Designing a minibinder against a Paraburkholderia bAvd-like protein

The target was a bAvd-like domain-containing protein from Paraburkholderia.

Target sequence: MALHTTLPIYRAAEDLLAVVTDVVANTQRDFKRLIGERIITCCVDIIDCVYLANVAQDKTPHLVKMIARLNTINSLIRHGMNTRKIHGKAYGRVVELTTSIGKQANGWKKSAGNRPLHGGQGFHG

Starting binder: QSSRSKKALEELHEEFSAFFEENLEKVLSALRDDDDDDEFRDAVKKFLKKFSEVFEEVEGLNRLFELAQ

Computed backbone of the complex, before any changes:
């Protein structure tokens, strides 16, 4: 088990919230209410998912949720860029972080799914 | 031994969930206040600080559990 200060995914998730906070703060009021609140919630959910995956015995539900939240962030930030509510530089900063977290989350999910008690079909039969 | 340690971690998870929900609502409430982006930024900073403190407490407990085994 590692301290939170040595978990790259935890630092990336904190950085994501910090970057998104700045991006959302600089948007119009309508964007903040319709899209910004959802993006912030997804970022906070991801931080929660990192914590839960780190301490839970069954990590998979938390990693699946984390990946879903990343996909939501990517969709919403892309919409913001396509509608010119978010500058392309801000879009790039967010996607760089969500991509990094996604790679780490998928690797973590694969590792968690390969537990020594390999009984995926054993539970069925 | 492992079942008691897992129960202690589950209790910390419940405390964390309550902390999480309360502090997320403070962040969203600050964002909804049209008058003050600084309040929103400060709410996020406070959230991250509090989360880091809770996370370190849990990491400390997990470490003690592993040393006891």
């Amino acid at each position: 088990m590692a301290l939170h200060t040595t978990l790259p995914i935890y630092r990336a998730a904190e950085d994501l919230l910090a970057v998104v906070t700045d991006v959302v703060a600089n948007t119009q009021r309508d964007f903040k209410r319709l899209i910004g609140e959802r993006i912030i919630t997804c970022c906070v959910d991801i931080i929660d998912c990192v914590y839960l995956a780190n301490v839970a015995q069954d990590k998979t539900p938390h990693l699946v949720k984390m990946i879903a939240r990343l996909n939501t962030i990517n969709s919403l930030i892309r919409h913001g860029m396509n509608t010119r509510k978010i500058h392309g530089k801000a879009y790039g900063r967010v996607v760089e972080l969500t991509t990094s977290i996604g790679k780490q989350a998928n690797g973590w999910k694969k590792s968690a799914g390969n537990r020594p008690l390999h009984g995926g079909q054993g539970f069925h039969g | 031994q492992s079942s008691r340690s897992k129960k202690a971690l589950e209790e910390l998870h419940e405390e964390f969930s309550a902390f999480f929900e309360e502090n997320l609502e403070k962040v969203l409430s600050a964002l909804r206040d049209d008058d003050d982006d600084d309040e929103f930024r400060d709410a996020v900073k406070k959230f991250l600080k509090k989360f880091s403190e809770v996370f370190e407490e849990v990491e400390g407990l997990n470490r003690l559990f592993e040393l006891a085994q």

Every structure and every effect on binding described here came from computation, not from experiment.

1. The first design combined L31I, D34N and E56Q. In the starting binder, our baseline, L31 on the first helix lay against target V24, K32 and E37, loop residue D34 had no steady partner, and E56 on the second helix touched target H4. The modelled interface deteriorated. Isoleucine traded target V24 for I40, while glutamine only grazed target T5. Branching close to the backbone may have suited position 31 poorly, though that mutation was not tested alone.

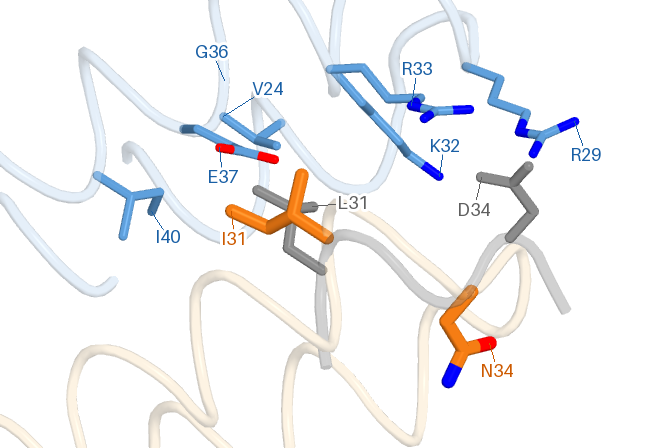
L31I and D34N near target V24, K32, E37 and I40, with old side chains gray, new ones orange and target residues blue. In every panel, a dashed line is a polar contact in that particular model; the discussion ignores those that don't recur across predictions.

2. Next came D34G in the loop and E59N, at a glutamate that hydrogen-bonded to target N54. Predicted binding was about the same, and the baseline stayed. Asparagine kept that bond and added one to the backbone of target H4, so the charge at position 59 seemed dispensable.

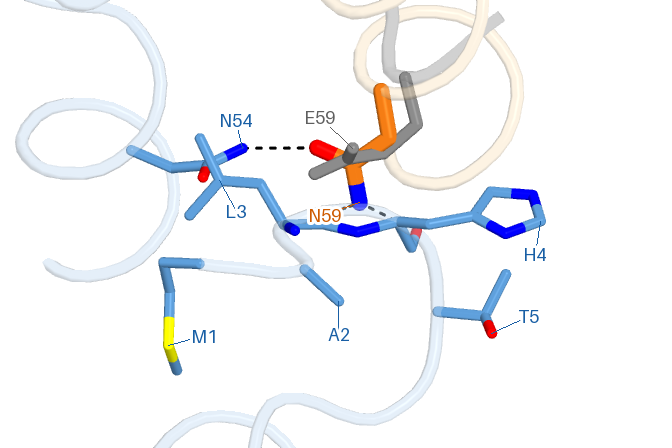
E59N beside target residues M1 to T5 and N54.

3. H13Q and F20K altered the first helix, where H13 rested on target Y51, L52, V55 and A56, and F20 on target V44 and D48. The modelled interaction hardly changed, and neither mutation was kept. Lysine preserved the packing and formed salt bridges with target D45 and D48, while glutamine made only faint contact. A gain and a loss may have cancelled.

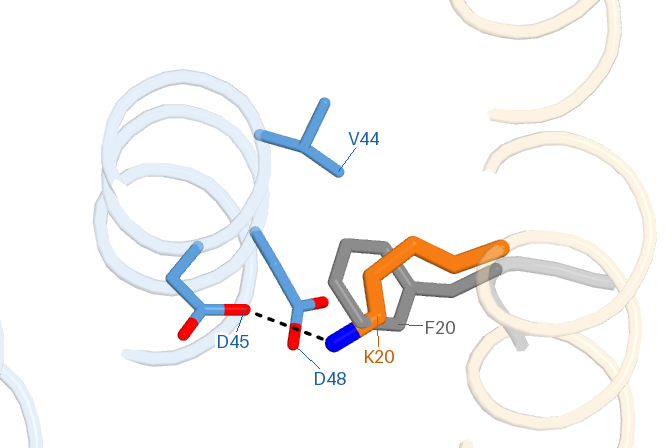
F20K with target V44, D45 and D48.

4. This design carried L12T, F16Y and R63E. F16 leaned on target Y51, which L12 only brushed, and R63 skimmed target M1 and L3. The modelled interface improved, making this the baseline. Y16 retained the contact with target Y51 and hydrogen-bonded to target D48, while T12 and E63 touched little. The added hydroxyl was a plausible cause, since it gave a carboxylate a partner without sacrificing the ring, but the mutations were not separated.

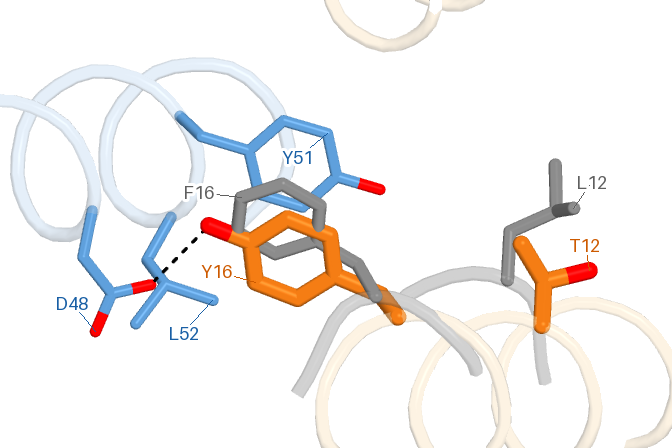
F16Y and L12T with target D48, Y51 and L52.

5. L24Y, D37S and E63Q followed. L24 touched target V44, D37 sat against target A25 and paired with target K32, and E63 grazed target L3. The result was a predicted loss, and the design was dropped. Tyrosine added contact with target T41, and serine hydrogen-bonded to the backbone of target A25, but the salt bridge disappeared. Either that missing charge pair or the bulk at position 24 could have been responsible.

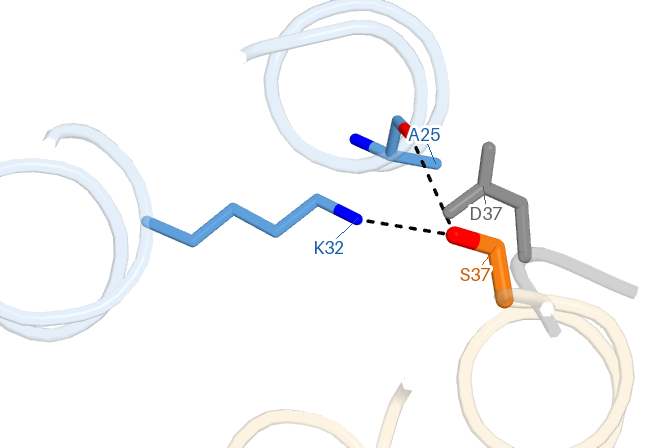
D37S with target A25 and K32.

6. L24A shortened the leucine lying on target V44, and V58T added polarity where valine met target Y51 and V55. Together they were predicted to improve binding, and both entered the baseline. Alanine scarcely reached the target, and threonine kept only target Y51. Elsewhere, binder L28 settled onto target I40 and binder F47 onto target I47. The local contacts did not explain the gain, though a smaller residue 24 may have let the helices seat better.

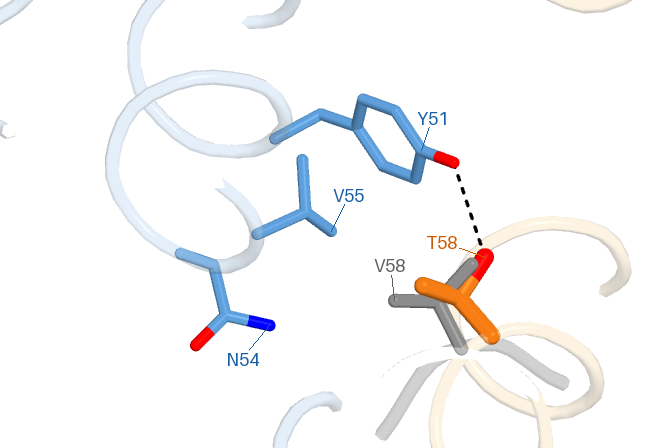
V58T with target Y51, N54 and V55.

7. Y16I, F20R, D37N and E59Y came together. Y16 hydrogen-bonded to target D48, F20 covered target V44 and D48, D37 paired with target K32, and E59 brushed target A2. The modelled interaction got much weaker, so the baseline stood. Arginine formed a salt bridge with target D48 and Y59 reached target Y51, but isoleucine lost the bond to D48, and asparagine offered target K32 only a hydrogen bond. Those losses probably outweighed the additions.

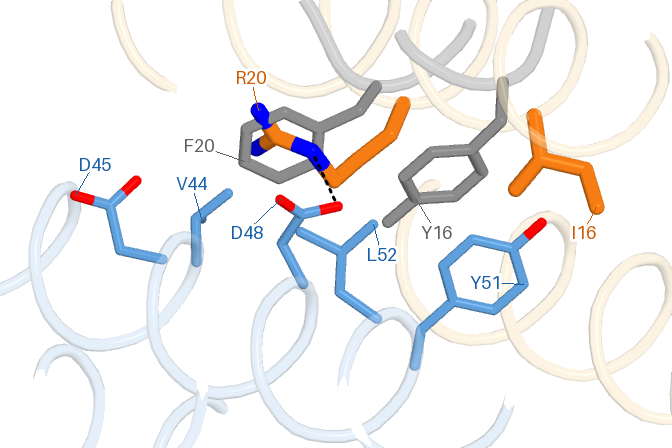
F20R and Y16I with target V44, D45, D48, Y51 and L52.

8. Near the binder's C-terminus, N62M replaced a residue that just reached target N54, and F65L one with no stable contact. Predicted binding was essentially unchanged, and neither was adopted. Methionine lay against target V55, binder E59 regained its bond to target N54, and leucine still had no steady partner. These additions apparently counted for little in this combination.

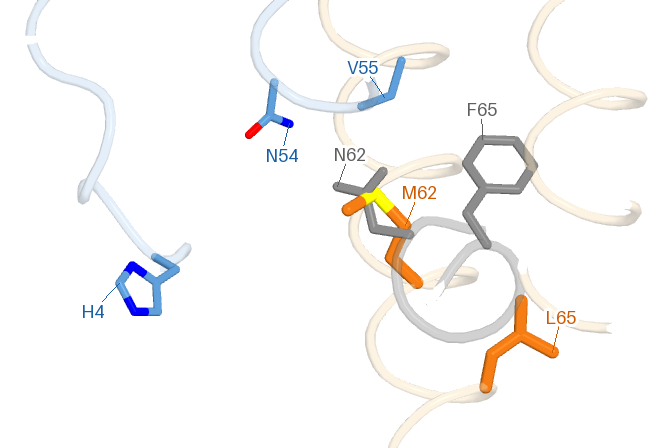
N62M and F65L with target H4, N54 and V55.

9. D37E, F40V and S52Q all fell on the second helix. D37 paired with target K32, F40 spanned target T21, V24, A25 and I40, and S52 had a backbone hydrogen bond with target Y10. There was a large predicted loss, and the mutations were discarded. Q52 kept its bond, but valine merely grazed target T21 and the longer E37 missed the salt bridge. Uncovering a largely hydrophobic patch was probably costly, and keeping the charge had not preserved the ion pair.

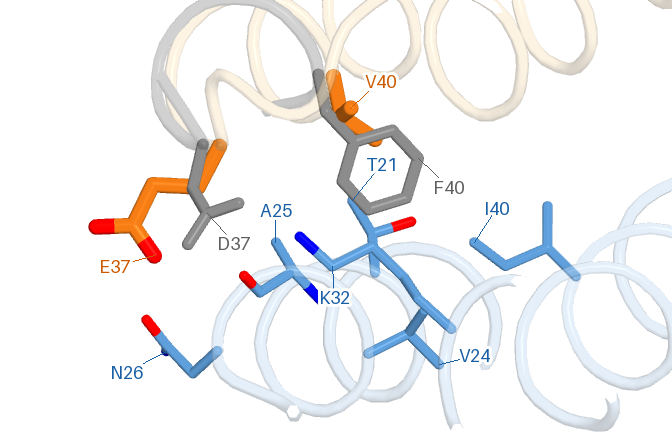
F40V and D37E with target T21, V24, A25, K32 and I40.

10. The next mutations were V27L, V44G, F47N and F51V. Binder V27 brushed target I40, and binder V44 lay on target L17 and T21. F47 met target L17, V44 and I47, and F51 met target Y10, I47 and Y51. This set was predicted to impair binding severely and was not kept. The binder could not be placed reliably, so its new contacts were unknown. Shrinking three hydrophobic side chains along one helical face likely removed much of the interface's core.

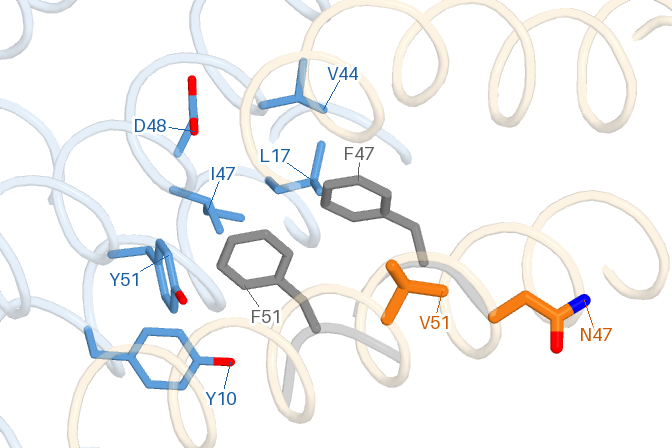
F47N and F51V laid onto the baseline pose, with target Y10, L17, V44, I47 and Y51.

11. F20K and F51V reappeared, now with E56V and E59N. F20 lay over target V44 and D48, F51 sat among target Y10, I47 and Y51, and the two glutamates touched little. The modelled interface deteriorated sharply, leaving the baseline in place. V51 reached only target Y10, lysine formed no salt bridge this time, and binder Y16 lost its bond to target D48. Since F20K and E59N had been tolerated in other combinations, the missing ring at position 51 was the leading suspect.

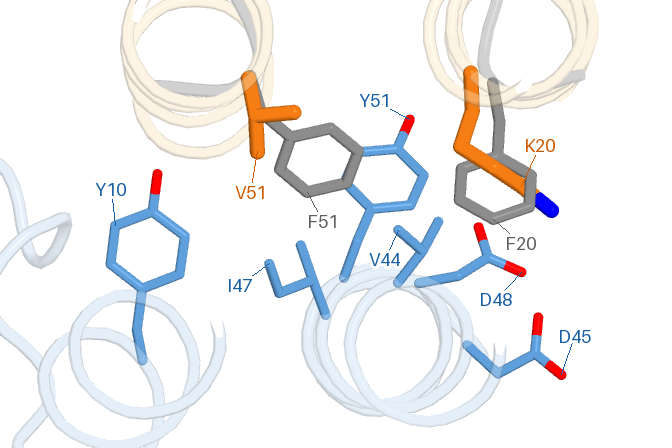
F20K and F51V with target Y10, V44, I47, D48 and Y51.

12. L28F enlarged a residue resting on target I40, and R41K replaced an arginine that had a salt bridge to target D22 and a hydrogen bond to target N26. The modelled interaction got weaker, and both were set aside. Phenylalanine spread onto target T41 and V44, but binder L31 lost target V24 and K32. Lysine kept the salt bridge without the hydrogen bond. The ring may have displaced its neighbours, and lysine may have lacked arginine's reach to both partners.

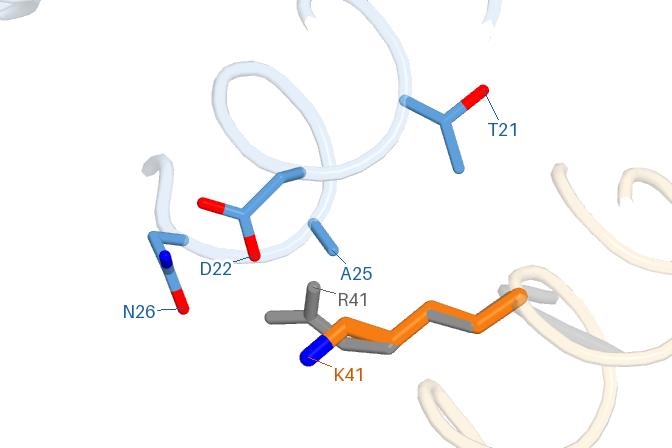
R41K with target T21, D22, A25 and N26.

13. R41K was then combined with L31V and F55Y. R41 held target D22 and N26, L31 nestled among target V24, K32, E37 and I40, and F55 met target Y10, V50 and Y51. A predicted loss followed, and the baseline remained. Tyrosine added target N54, but valine kept only target E37 and lysine made just glancing contacts. This fitted a preference for leucine at 31 and arginine at 41, without isolating either.

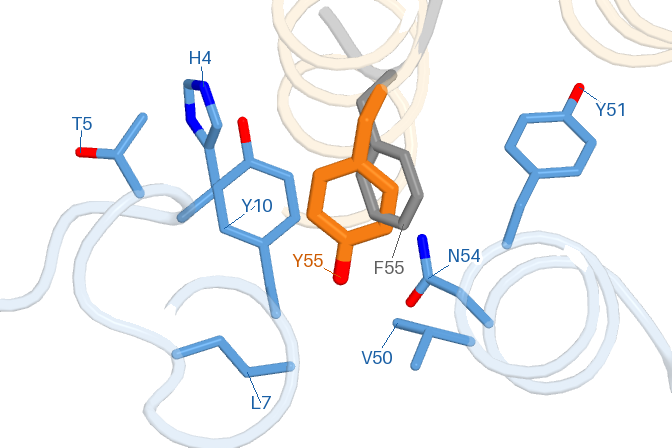
F55Y with target Y10, V50, Y51 and N54.

14. L28G removed the side chain lying on target I40, while F51W enlarged the ring set among target Y10, I47 and Y51. The predicted loss was large, and neither mutation went forward. No dependable binding arrangement emerged, so contacts offered no explanation. Glycine may have cost both packing and helix stability, or tryptophan may have been too big for its site.

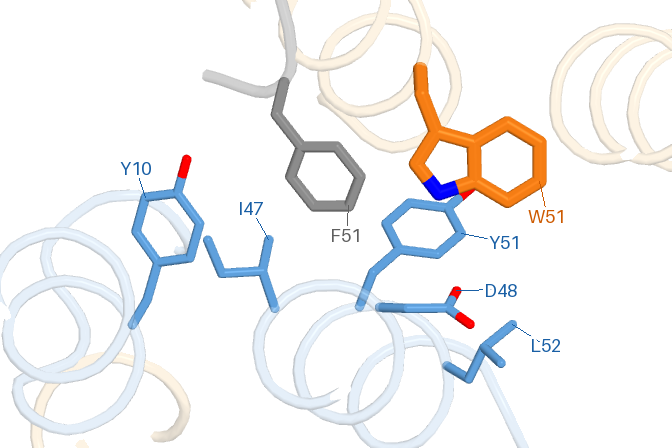
F51W laid onto the baseline pose, with target Y10, I47, D48, Y51 and L52.

15. Another design brought H13M, V44T, V54L and N62M. H13 by now had no steady contact, binder V44 sat on target L17 and T21, V54 touched target Y51, and N62 grazed target N54. The modelled interaction got stronger, and this became the baseline. Threonine, similar in shape to valine, kept the packing and hydrogen-bonded to target T21. Both methionines reached target V55, while L54 only brushed target Y51. The new bond and the cover over V55 plausibly helped, although N62M had brought no predicted gain alongside F65L.

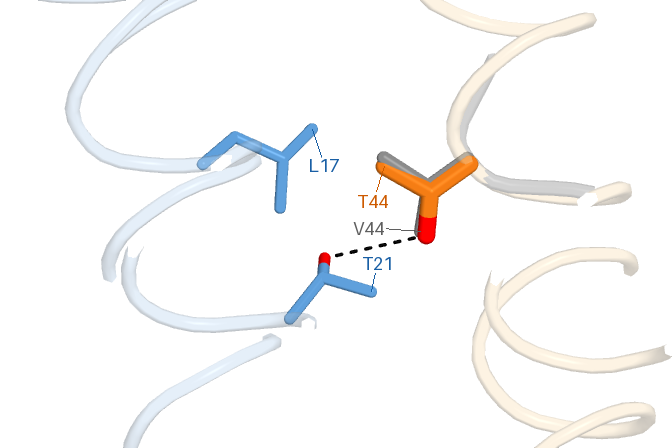
V44T with target L17 and T21.

16. L28E, F47W, L48M and E56D were introduced together. L28 contacted target I40, F47 bridged target L17 and I47, L48 lay along target E14, L17 and A18, and E56 skimmed target Y10. The modelled interface deteriorated greatly, and the baseline was retained. With no trustworthy placement of the binder, the cause remained uncertain. A charge facing target I40 and an oversized ring at binder position 47 were both reasonable candidates.

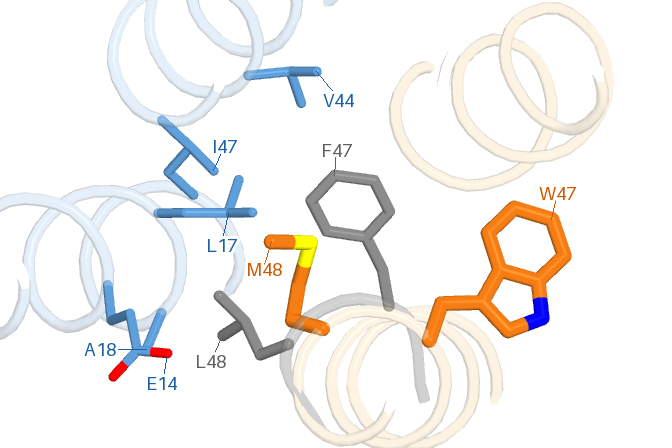
L48M and F47W laid onto the baseline pose, with target E14, L17, A18, V44 and I47.

The best overall was design 15, which carried L12T, H13M, F16Y, L24A, V44T, V54L, V58T, N62M and R63E. It was predicted to bind far better than the starting binder, and its interface was modelled with confidence.

Final binder: QSSRSKKALEETMEEYSAFFEENAEKVLSALRDDDDDDEFRDATKKFLKKFSELFEETEGLMELFELAQ

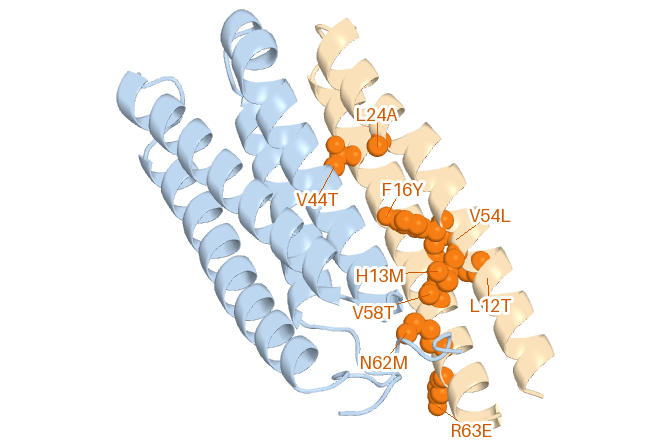
The whole final complex, with the target pale blue, the binder pale orange and side chains that differ from the start as orange spheres.

The predictions favored a binder with a closely fitted hydrophobic face. Its phenylalanines at 40, 47, 51 and 55 covered a target surface running from V24 and I40, past L17 and I47, to Y10 and Y51, supported by binder leucines at 28, 31 and 48. Around that face, they favored hydroxyls that added hydrogen bonds while keeping packing: binder Y16 to target D48, T44 to target T21 and T58 to target Y51. Aspartate at 37 suited target K32, and arginine at 41 suited target D22 and N26. A small residue at 24 and methionines at 13 and 62 also accompanied predicted gains.

The predictions argued against shrinking the binder's rings at 40, 47 or 51, placing tryptophan at 47 or 51, replacing the leucines at 28 or 31, and making even conservative swaps at 37 or 41. Because every design changed several residues, each of these preferences remained an inference from combinations.